Fitting a nanobody to a phage excisionase

The site on this phage excisionase from Betaproteobacteria mixes nonpolar and charged side chains on a largely helical surface. A binder must cover the former while compensating the latter for the water it displaces. Every structure and binding effect here is computed, and however plausible, none has been measured.

Target: MKWVKLTKYCALSGDTPDAVYAKNRKRIWIEGIHYRKVEDGCIWINIEEVEKWVAQVPVQPQQRHVA

Starting nanobody: QVQLVESGGGLVQAGGSLRLSCAVSGRTDSIRAMGWFRQAPGKEREFVATIYWAEDYTLYADSVKGRFTISRDTAKNMVFLQMNSLKIEDTALYYCAVREPPSGSSRYYFGRYQYWGQGTQVTVSS

This is the structural model for those sequences.
């Protein structure tokens, strides 16, 4: 199980909190799978599930992303 | 702007070992992670292993944990996948990929591998 706090995930990956919030809000990432909110509002990221999600994204030369 | 070359694939008996290499050239100063992914015929591409440049933090898919080891050579911008105790189910085309932080204004782009290699074939026989 590879759950890390949002801040650790961002430090490792270079992702930003706003980008994570956007993926969560648009249901690109699914609560209970890719992230989990705890009672105090902190967000935890399952970085193993994020890597699985990345594997399914079509290969693109650069800037596009899909859900 | 980044080029990836995989090598080290081949035919190997079940129980055997192979070591894959991925060399990165071009603009490498923004790399945050490199990973190995694989795709067998008729199956979706799957995550195998990732190494983050920060802390040399590693992740493995459950199917390879304990058998495969990802490592890197920072001086050469290379990443390796040591594959031990190979199974027939490990037969696939293996890709390396590079992750960078987002550039420009796209906030949804981040978290993806931007550059992918052509792949190296690993075939495990019984």
């Amino acid at each position: 199980m590879k759950w890390v706090k949002l801040t650790k995930y961002c430090a490792l990956s270079g992702d930003t909190p706003d980008a994570v919030y956007a993926k969560n809000r648009k249901r690109i990432w699914i609560e209970g799978i890719h992230y989990r909110k705890v009672e105090d509002g902190c967000i935890w990221i399952n970085i193993e599930e994020v890597e699985k999600w990345v594997a399914q994204v079509p290969v693109q030369p650069q800037q596009r992303h899909v859900a | 702007q980044v080029q990836l070359v995989e090598s080290g694939g081949g035919l190997v008996q079940a129980g055997g070992s192979l070591r894959l290499s991925c060399a990165v050239s071009g603009r490498t100063d923004s790399i945050r992670a490199m990973g190995w992914f694989r795709q067998a015929p008729g199956k979706e591409r799957e995550f195998v292993a990732t190494i983050y440049w920060a802390e040399d933090y590693t992740l493995y898919a459950d199917s390879v944990k304990g058998r495969f080891t990802i490592s890197r050579d920072t001086a050469k911008n290379m990443v390796f996948l040591q594959m031990n105790s190979l199974k027939i189910e490990d037969t696939a085309l293996y890709y390396c990929a590079v992750r960078e932080p987002p550039s420009g204004s796209s906030r949804y782009y981040f978290g993806r591998y931007q550059y992918w290699g052509q792949g190296t074939q690993v075939t495990v026989s019984s």

Numbering runs sequentially along each chain, without an antibody scheme. Each mutant is built from the reference, the best design so far, and compared with it. All substitutions are in the binder.

Is the A54I mutant predicted to be a stronger or weaker binder than the starting design?

Prediction: Neither, about on par. In CDR2, A54 rests against target L12, whereas isoleucine only grazes target A11 and L12. The added bulk appears to find nothing to fill, and alanine stays.

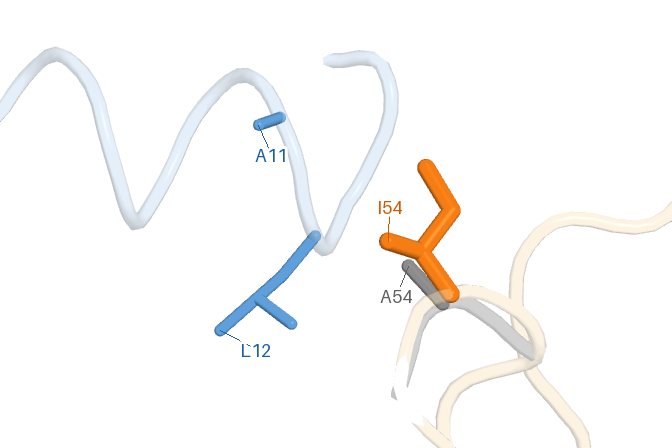
A54I beside target A11 and L12, with the old side chain gray, the new one orange and target residues blue. Only one of the repeated predictions is pictured each time, with dashes for its possible hydrogen bonds; the description keeps to bonds found in a majority of the models.

Compare the E55Q mutant with the reference: which is modelled to bind more tightly?

Prediction: Neither; they look equivalent. Neutralizing this CDR2 residue trades a salt bridge with target K8 for a hydrogen bond to the target's A11 backbone and packing against its L12. These may offset each other, and E55 stays.

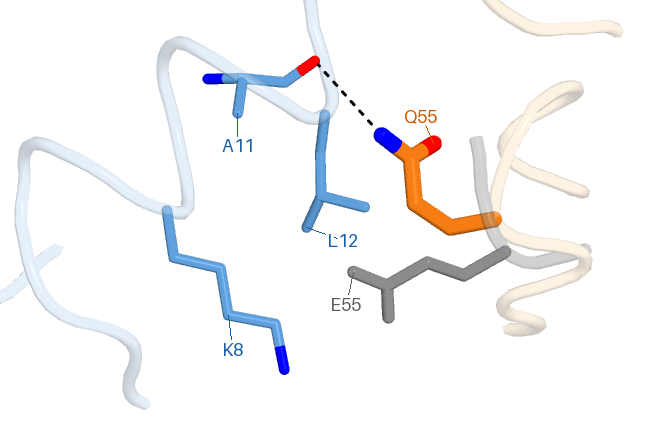
E55Q with target K8, A11 and L12.

Assume R107T is introduced. Is binding predicted to drop?

Prediction: No, it stays level. This CDR3 arginine only skims target A19 and A22, and threonine skims A19 alone, so little seems at stake. The reference is unchanged.

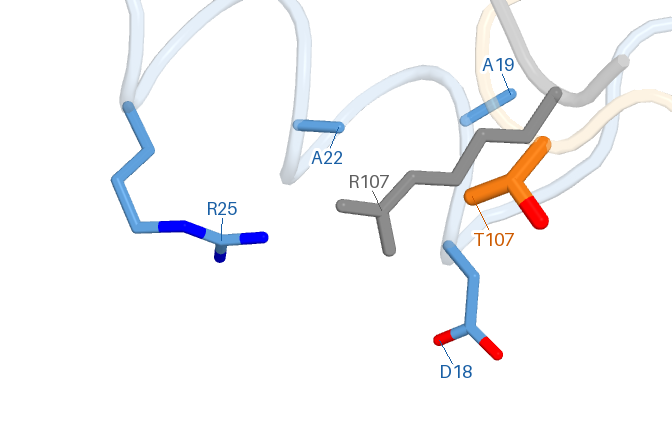
R107T with target D18, A19, A22 and R25.

After Y52F, is the binder expected to attach better than before?

Prediction: Yes, it attaches better. In CDR2, Y52 lies against target L12 and S13 and hydrogen-bonds to target E51. Phenylalanine gives up that bond, keeps the packing and adds target I47, while binder R45 loses a hydrogen bond to the target's V57 backbone. A wholly nonpolar ring probably suits this leucine and isoleucine patch. Y52F joins the reference.

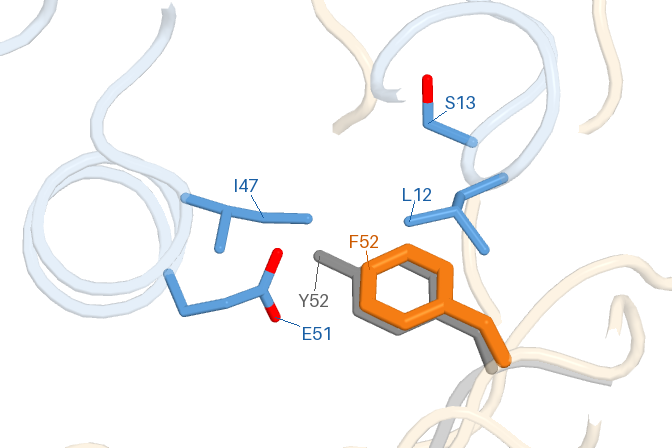
Y52F with target L12, S13, I47 and E51.

Is the L59M mutant a stronger or weaker predicted binder than the reference?

Prediction: Weaker. L59 in CDR2 sits against target I47. Methionine also reaches target K2 and E48, but binder R99 loses its hydrogen bond to target Y9. Extending a flexible, nonpolar chain toward charged residues may bring little reward. Leucine stays.

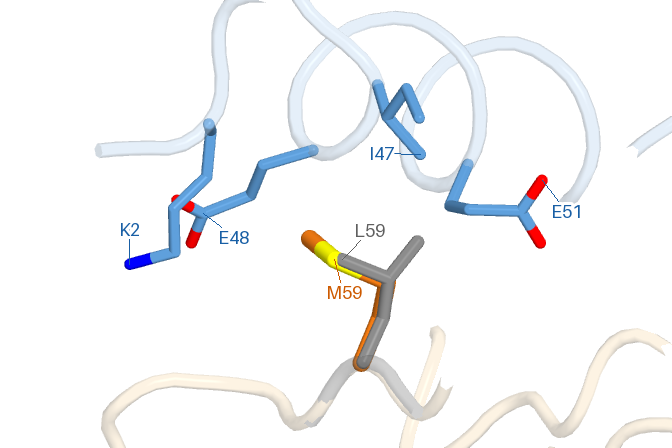
L59M with target K2, I47, E48 and E51.

Which is computed to bind more tightly, the T50H mutant or the reference?

Prediction: The reference does. Both side chains at this CDR2 position touch target E51 and hydrogen-bond to it. With histidine, however, the binder shifts: its F47 leaves target E51 and K52 for A55, and its A54 leaves target L12. Despite some new contacts, the ring seems too bulky, and threonine stays.

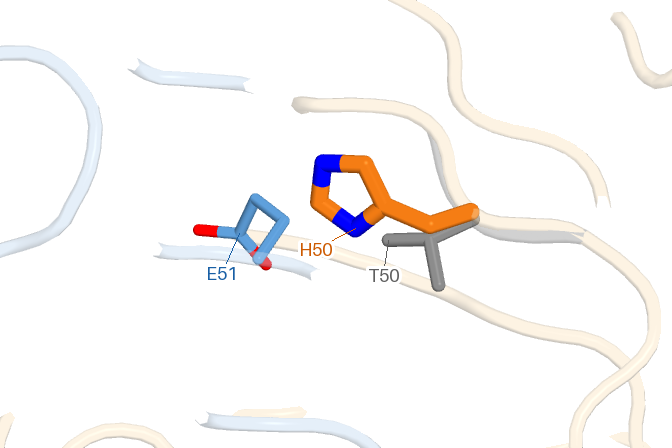
T50H with target E51, the old binder laid onto the new pose.

Suppose L59Y is introduced. Is binding predicted to drop?

Prediction: Yes, it drops. Tyrosine may be too large for leucine's place against target I47, but the mutant has no reliable modelled position, so contacts cannot confirm this. It is set aside.

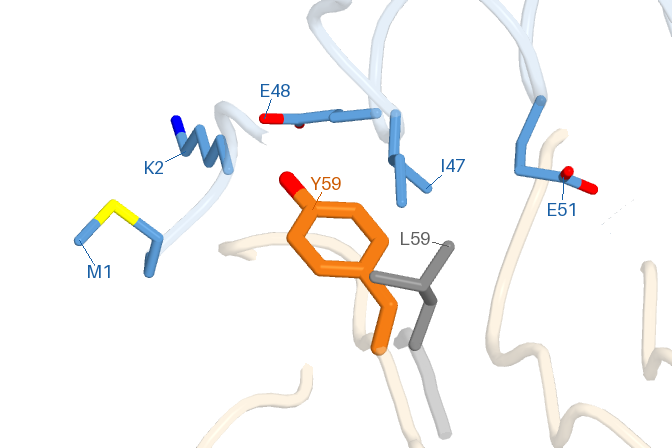
L59Y with target M1, K2, I47, E48 and E51.

With T50R, is the binder expected to attach better?

Prediction: No, far less well. Arginine might seem a natural partner for target E51, yet no dependable complex emerges. Given the histidine result, a plausible reading is that threonine's hydrogen bond occupies a tight space. T50 remains.

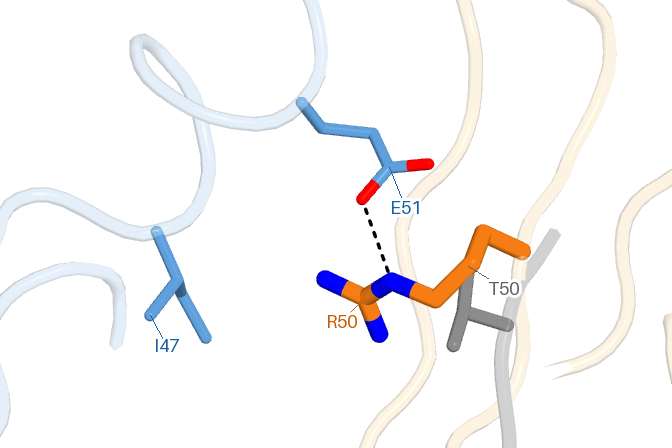
T50R with target I47 and E51.

Do A54Y, Y109H and Y113R together make a stronger or weaker predicted binder?

Prediction: Much weaker. In the reference, A54 meets target L12; in CDR3, Y109 covers target G14 and D15, while Y113 hydrogen-bonds to target E51 and touches V54. The mutant cannot be placed with confidence, and no single substitution can be blamed. None is kept.

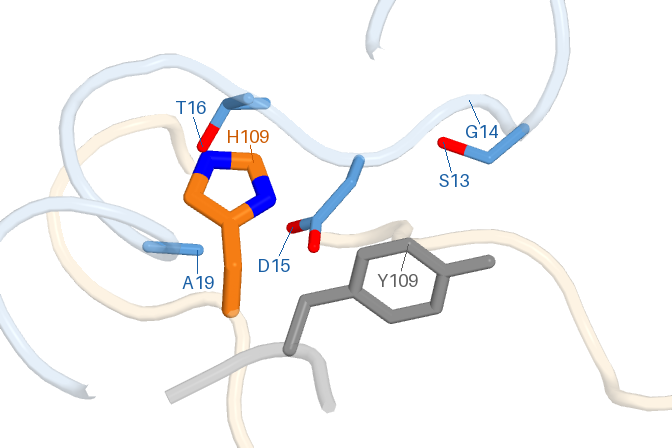
Y109H with target S13, G14, D15, T16 and A19, the mutant laid onto the earlier design's pose.

Compare the F52Y, Y108D, R112P mutant with the reference: which is modelled to bind more tightly?

Prediction: The reference, which stays. Y52 regains its bond to target E51 but loses target S13 and I47. In CDR3, aspartate forfeits Y108's packing against target A22 and K26, while proline settles against target V54, which R112 only brushed. The lost aromatic packing may outweigh the gains, though the effects cannot be separated.

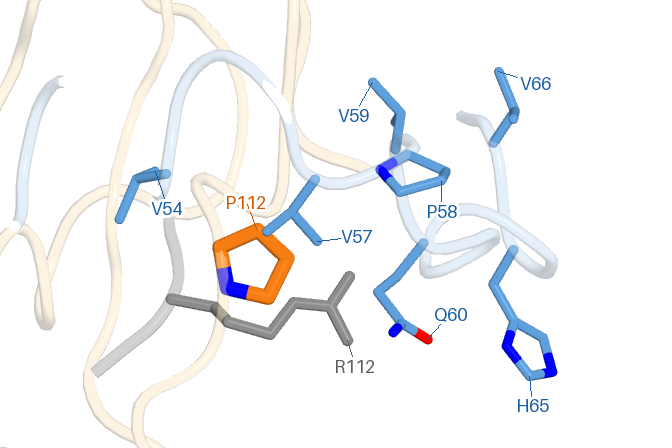
R112P with target V54, V57, P58, V59, Q60, H65 and V66.

Assume R32H, E55L and Y109I are introduced. Does predicted binding fall?

Prediction: Yes, sharply. They replace a CDR1 arginine lying against target S13 and G14, the partner of target K8, and the ring over target G14 and D15. Without a trustworthy model of the new contacts, the cause remains open. All three are discarded.

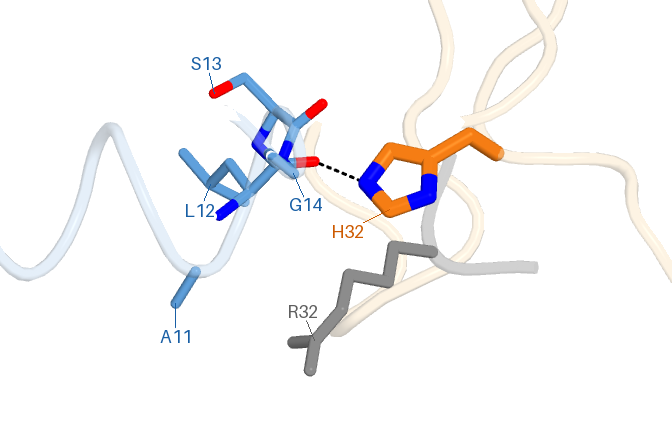
R32H with target A11, L12, S13 and G14.

After F52I, is the binder computed to attach better?

Prediction: No, far less well, and its placement is uncertain. Isoleucine is also nonpolar, so hydrophobicity alone seems insufficient. Spanning target L12, S13 and I47 probably takes a flat ring, and F52 stays.

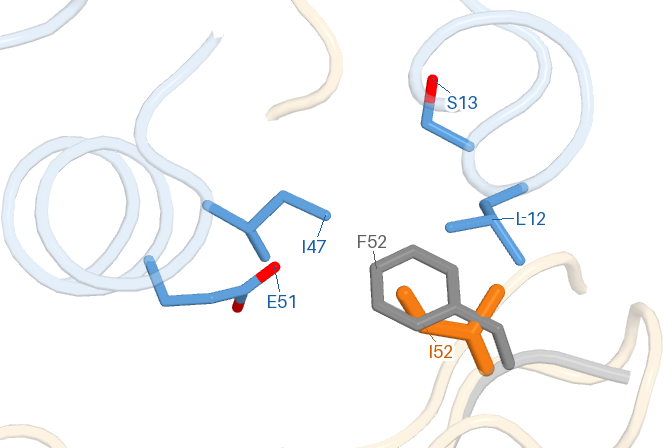
F52I with target L12, S13, I47 and E51.

Is the F52Y, E55G, Y57F mutant predicted to be stronger or weaker than the reference?

Prediction: Weaker. Y52 bonds to target E51 but leaves S13, glycine removes the salt bridge to target K8, and binder residue 57 exchanges target K8 for K2 and I47. The result fits a preference for F52, although losing both K8 contacts could also matter. The reference stands.

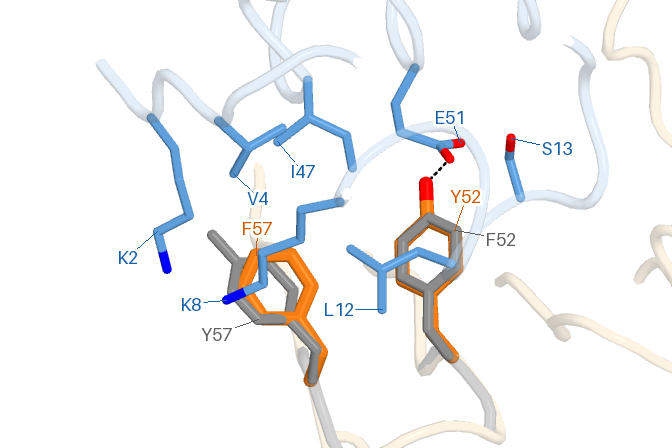
Y57F and F52Y with target K2, V4, K8, L12, S13, I47 and E51.

Which is expected to hold the target more tightly, the R107P mutant or the reference?

Prediction: Neither; they look equivalent. Arginine grazes target D18, A19 and A22, and proline grazes the last two. As with threonine, the position seems peripheral, and R107 stays. Binder R99 loses its bond to target Y9 here too, so that loss alone is unlikely to explain L59M.

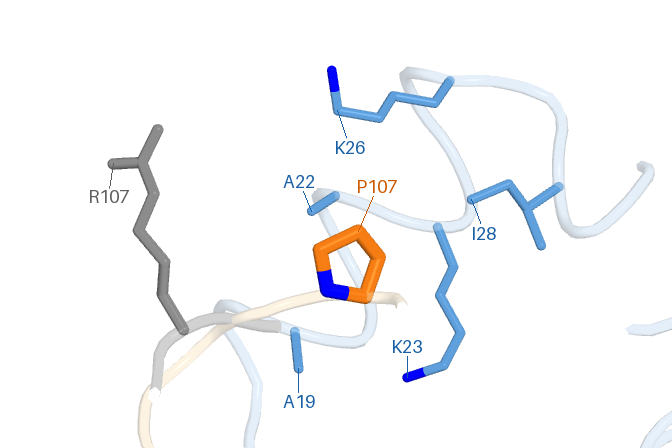
R107P with target A19, A22, K23, K26 and I28, the old binder laid onto the new pose.

Suppose R112Y, Y113R and Q114L are introduced. Is binding predicted to drop?

Prediction: No, it rises. The binder shifts, and its residue 112 goes from brushing target V54 and V59 to brushing Y9, S13, D15 and V54. Binder residue 113 abandons target E51 and V54 for Q63. L114, replacing a glutamine with no lasting contact, now covers target V54, as does framework F37. Nonpolar cover of that valine may help, but no substitution can be credited alone. All three join the reference.

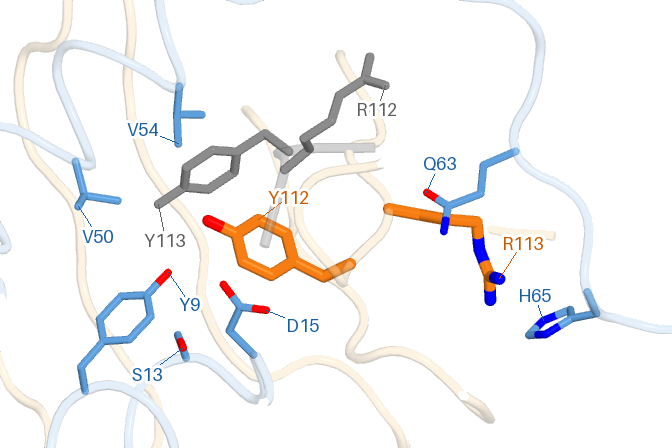
R112Y and Y113R with target Y9, S13, D15, V50, V54, Q63 and H65, the old binder laid onto the new pose.

With Y109M, is the binder expected to attach better than before?

Prediction: Yes, it attaches better. In the current reference, Y109 no longer has a stable partner. The binder shifts again, and methionine nestles against target I28, W53 and A67, with a backbone hydrogen bond to target K23. Its flexible chain likely adapts to this nonpolar cluster. Y109M is carried forward.

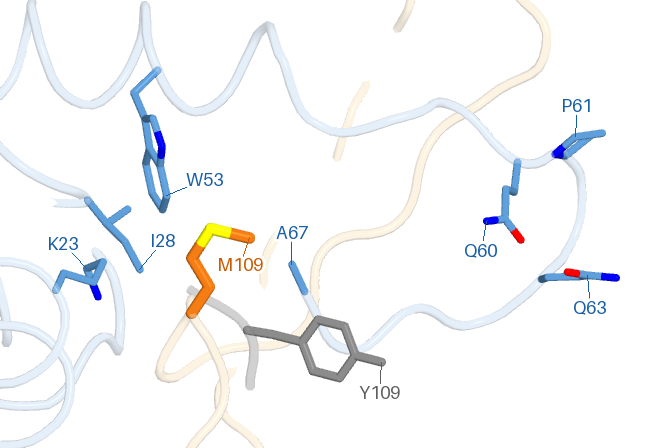
Y109M with target K23, I28, W53, Q60, P61, Q63 and A67.

Is the P101K mutant a stronger or weaker predicted binder?

Prediction: Much weaker. P101 hardly reaches target G14, and the mutant has no dependable placement, so contacts do not explain the loss. Proline may hold CDR3 in shape, and it stays.

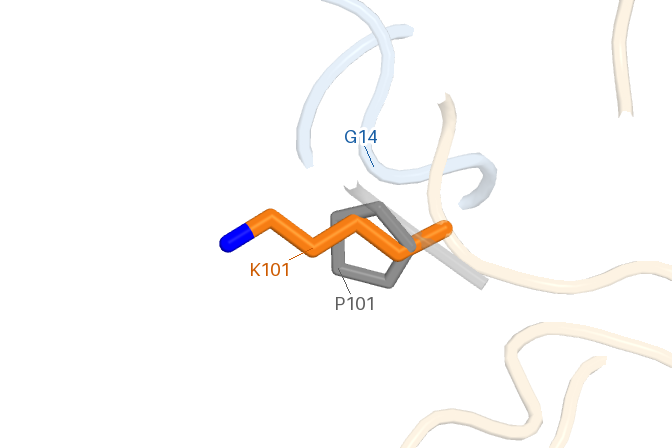
P101K with target G14.

Compare the L59W mutant with the reference: which is modelled to bind more tightly?

Prediction: The reference, by a wide margin. Tryptophan keeps leucine's contacts with target K2 and I47 and adds E48, but the binder moves, separating its F52 from target I47 and its Y57 from target K8. The large ring apparently dislodges its neighbours, and leucine stays.

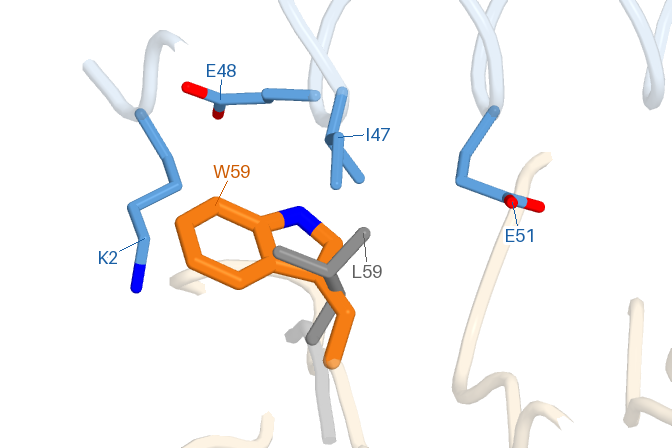
L59W with target K2, I47, E48 and E51.

The best design overall carries Y52F, Y109M, R112Y, Y113R and Q114L. It is predicted to bind far better than the start, with moderate confidence in its modelled interface.

Final nanobody: QVQLVESGGGLVQAGGSLRLSCAVSGRTDSIRAMGWFRQAPGKEREFVATIFWAEDYTLYADSVKGRFTISRDTAKNMVFLQMNSLKIEDTALYYCAVREPPSGSSRYMFGYRLYWGQGTQVTVSS

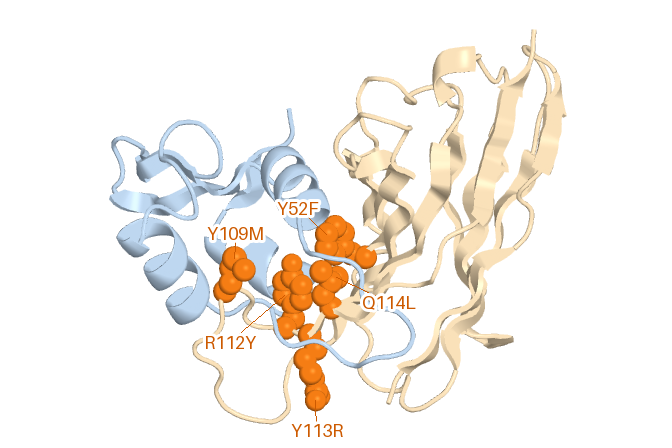
The whole final complex, with the target pale blue, the binder pale orange and side chains that differ from the start as orange spheres.

The predictions favor well-fitted nonpolar side chains on the binder: phenylalanine at 52 across target L12, S13 and I47, leucine at 59 beside target I47, and methionine at 109 against target I28 and W53. They favor Y112, R113 and L114 as a group, with the leucine covering target V54 and V57. Target E51 is met by the binder's small, polar T50 and a salt bridge from R99, while framework F37, R45, F47 and W116 extend the modelled interface.

The predictions disfavor bulk at binder position 50, longer or larger side chains at 59, a hydroxyl or loss of the ring at 52, and lysine in place of P101. Binder positions 54, 55 and 107 tolerate the single substitutions tried. On this target, fit appears to matter more than an extra contact or an opposite charge.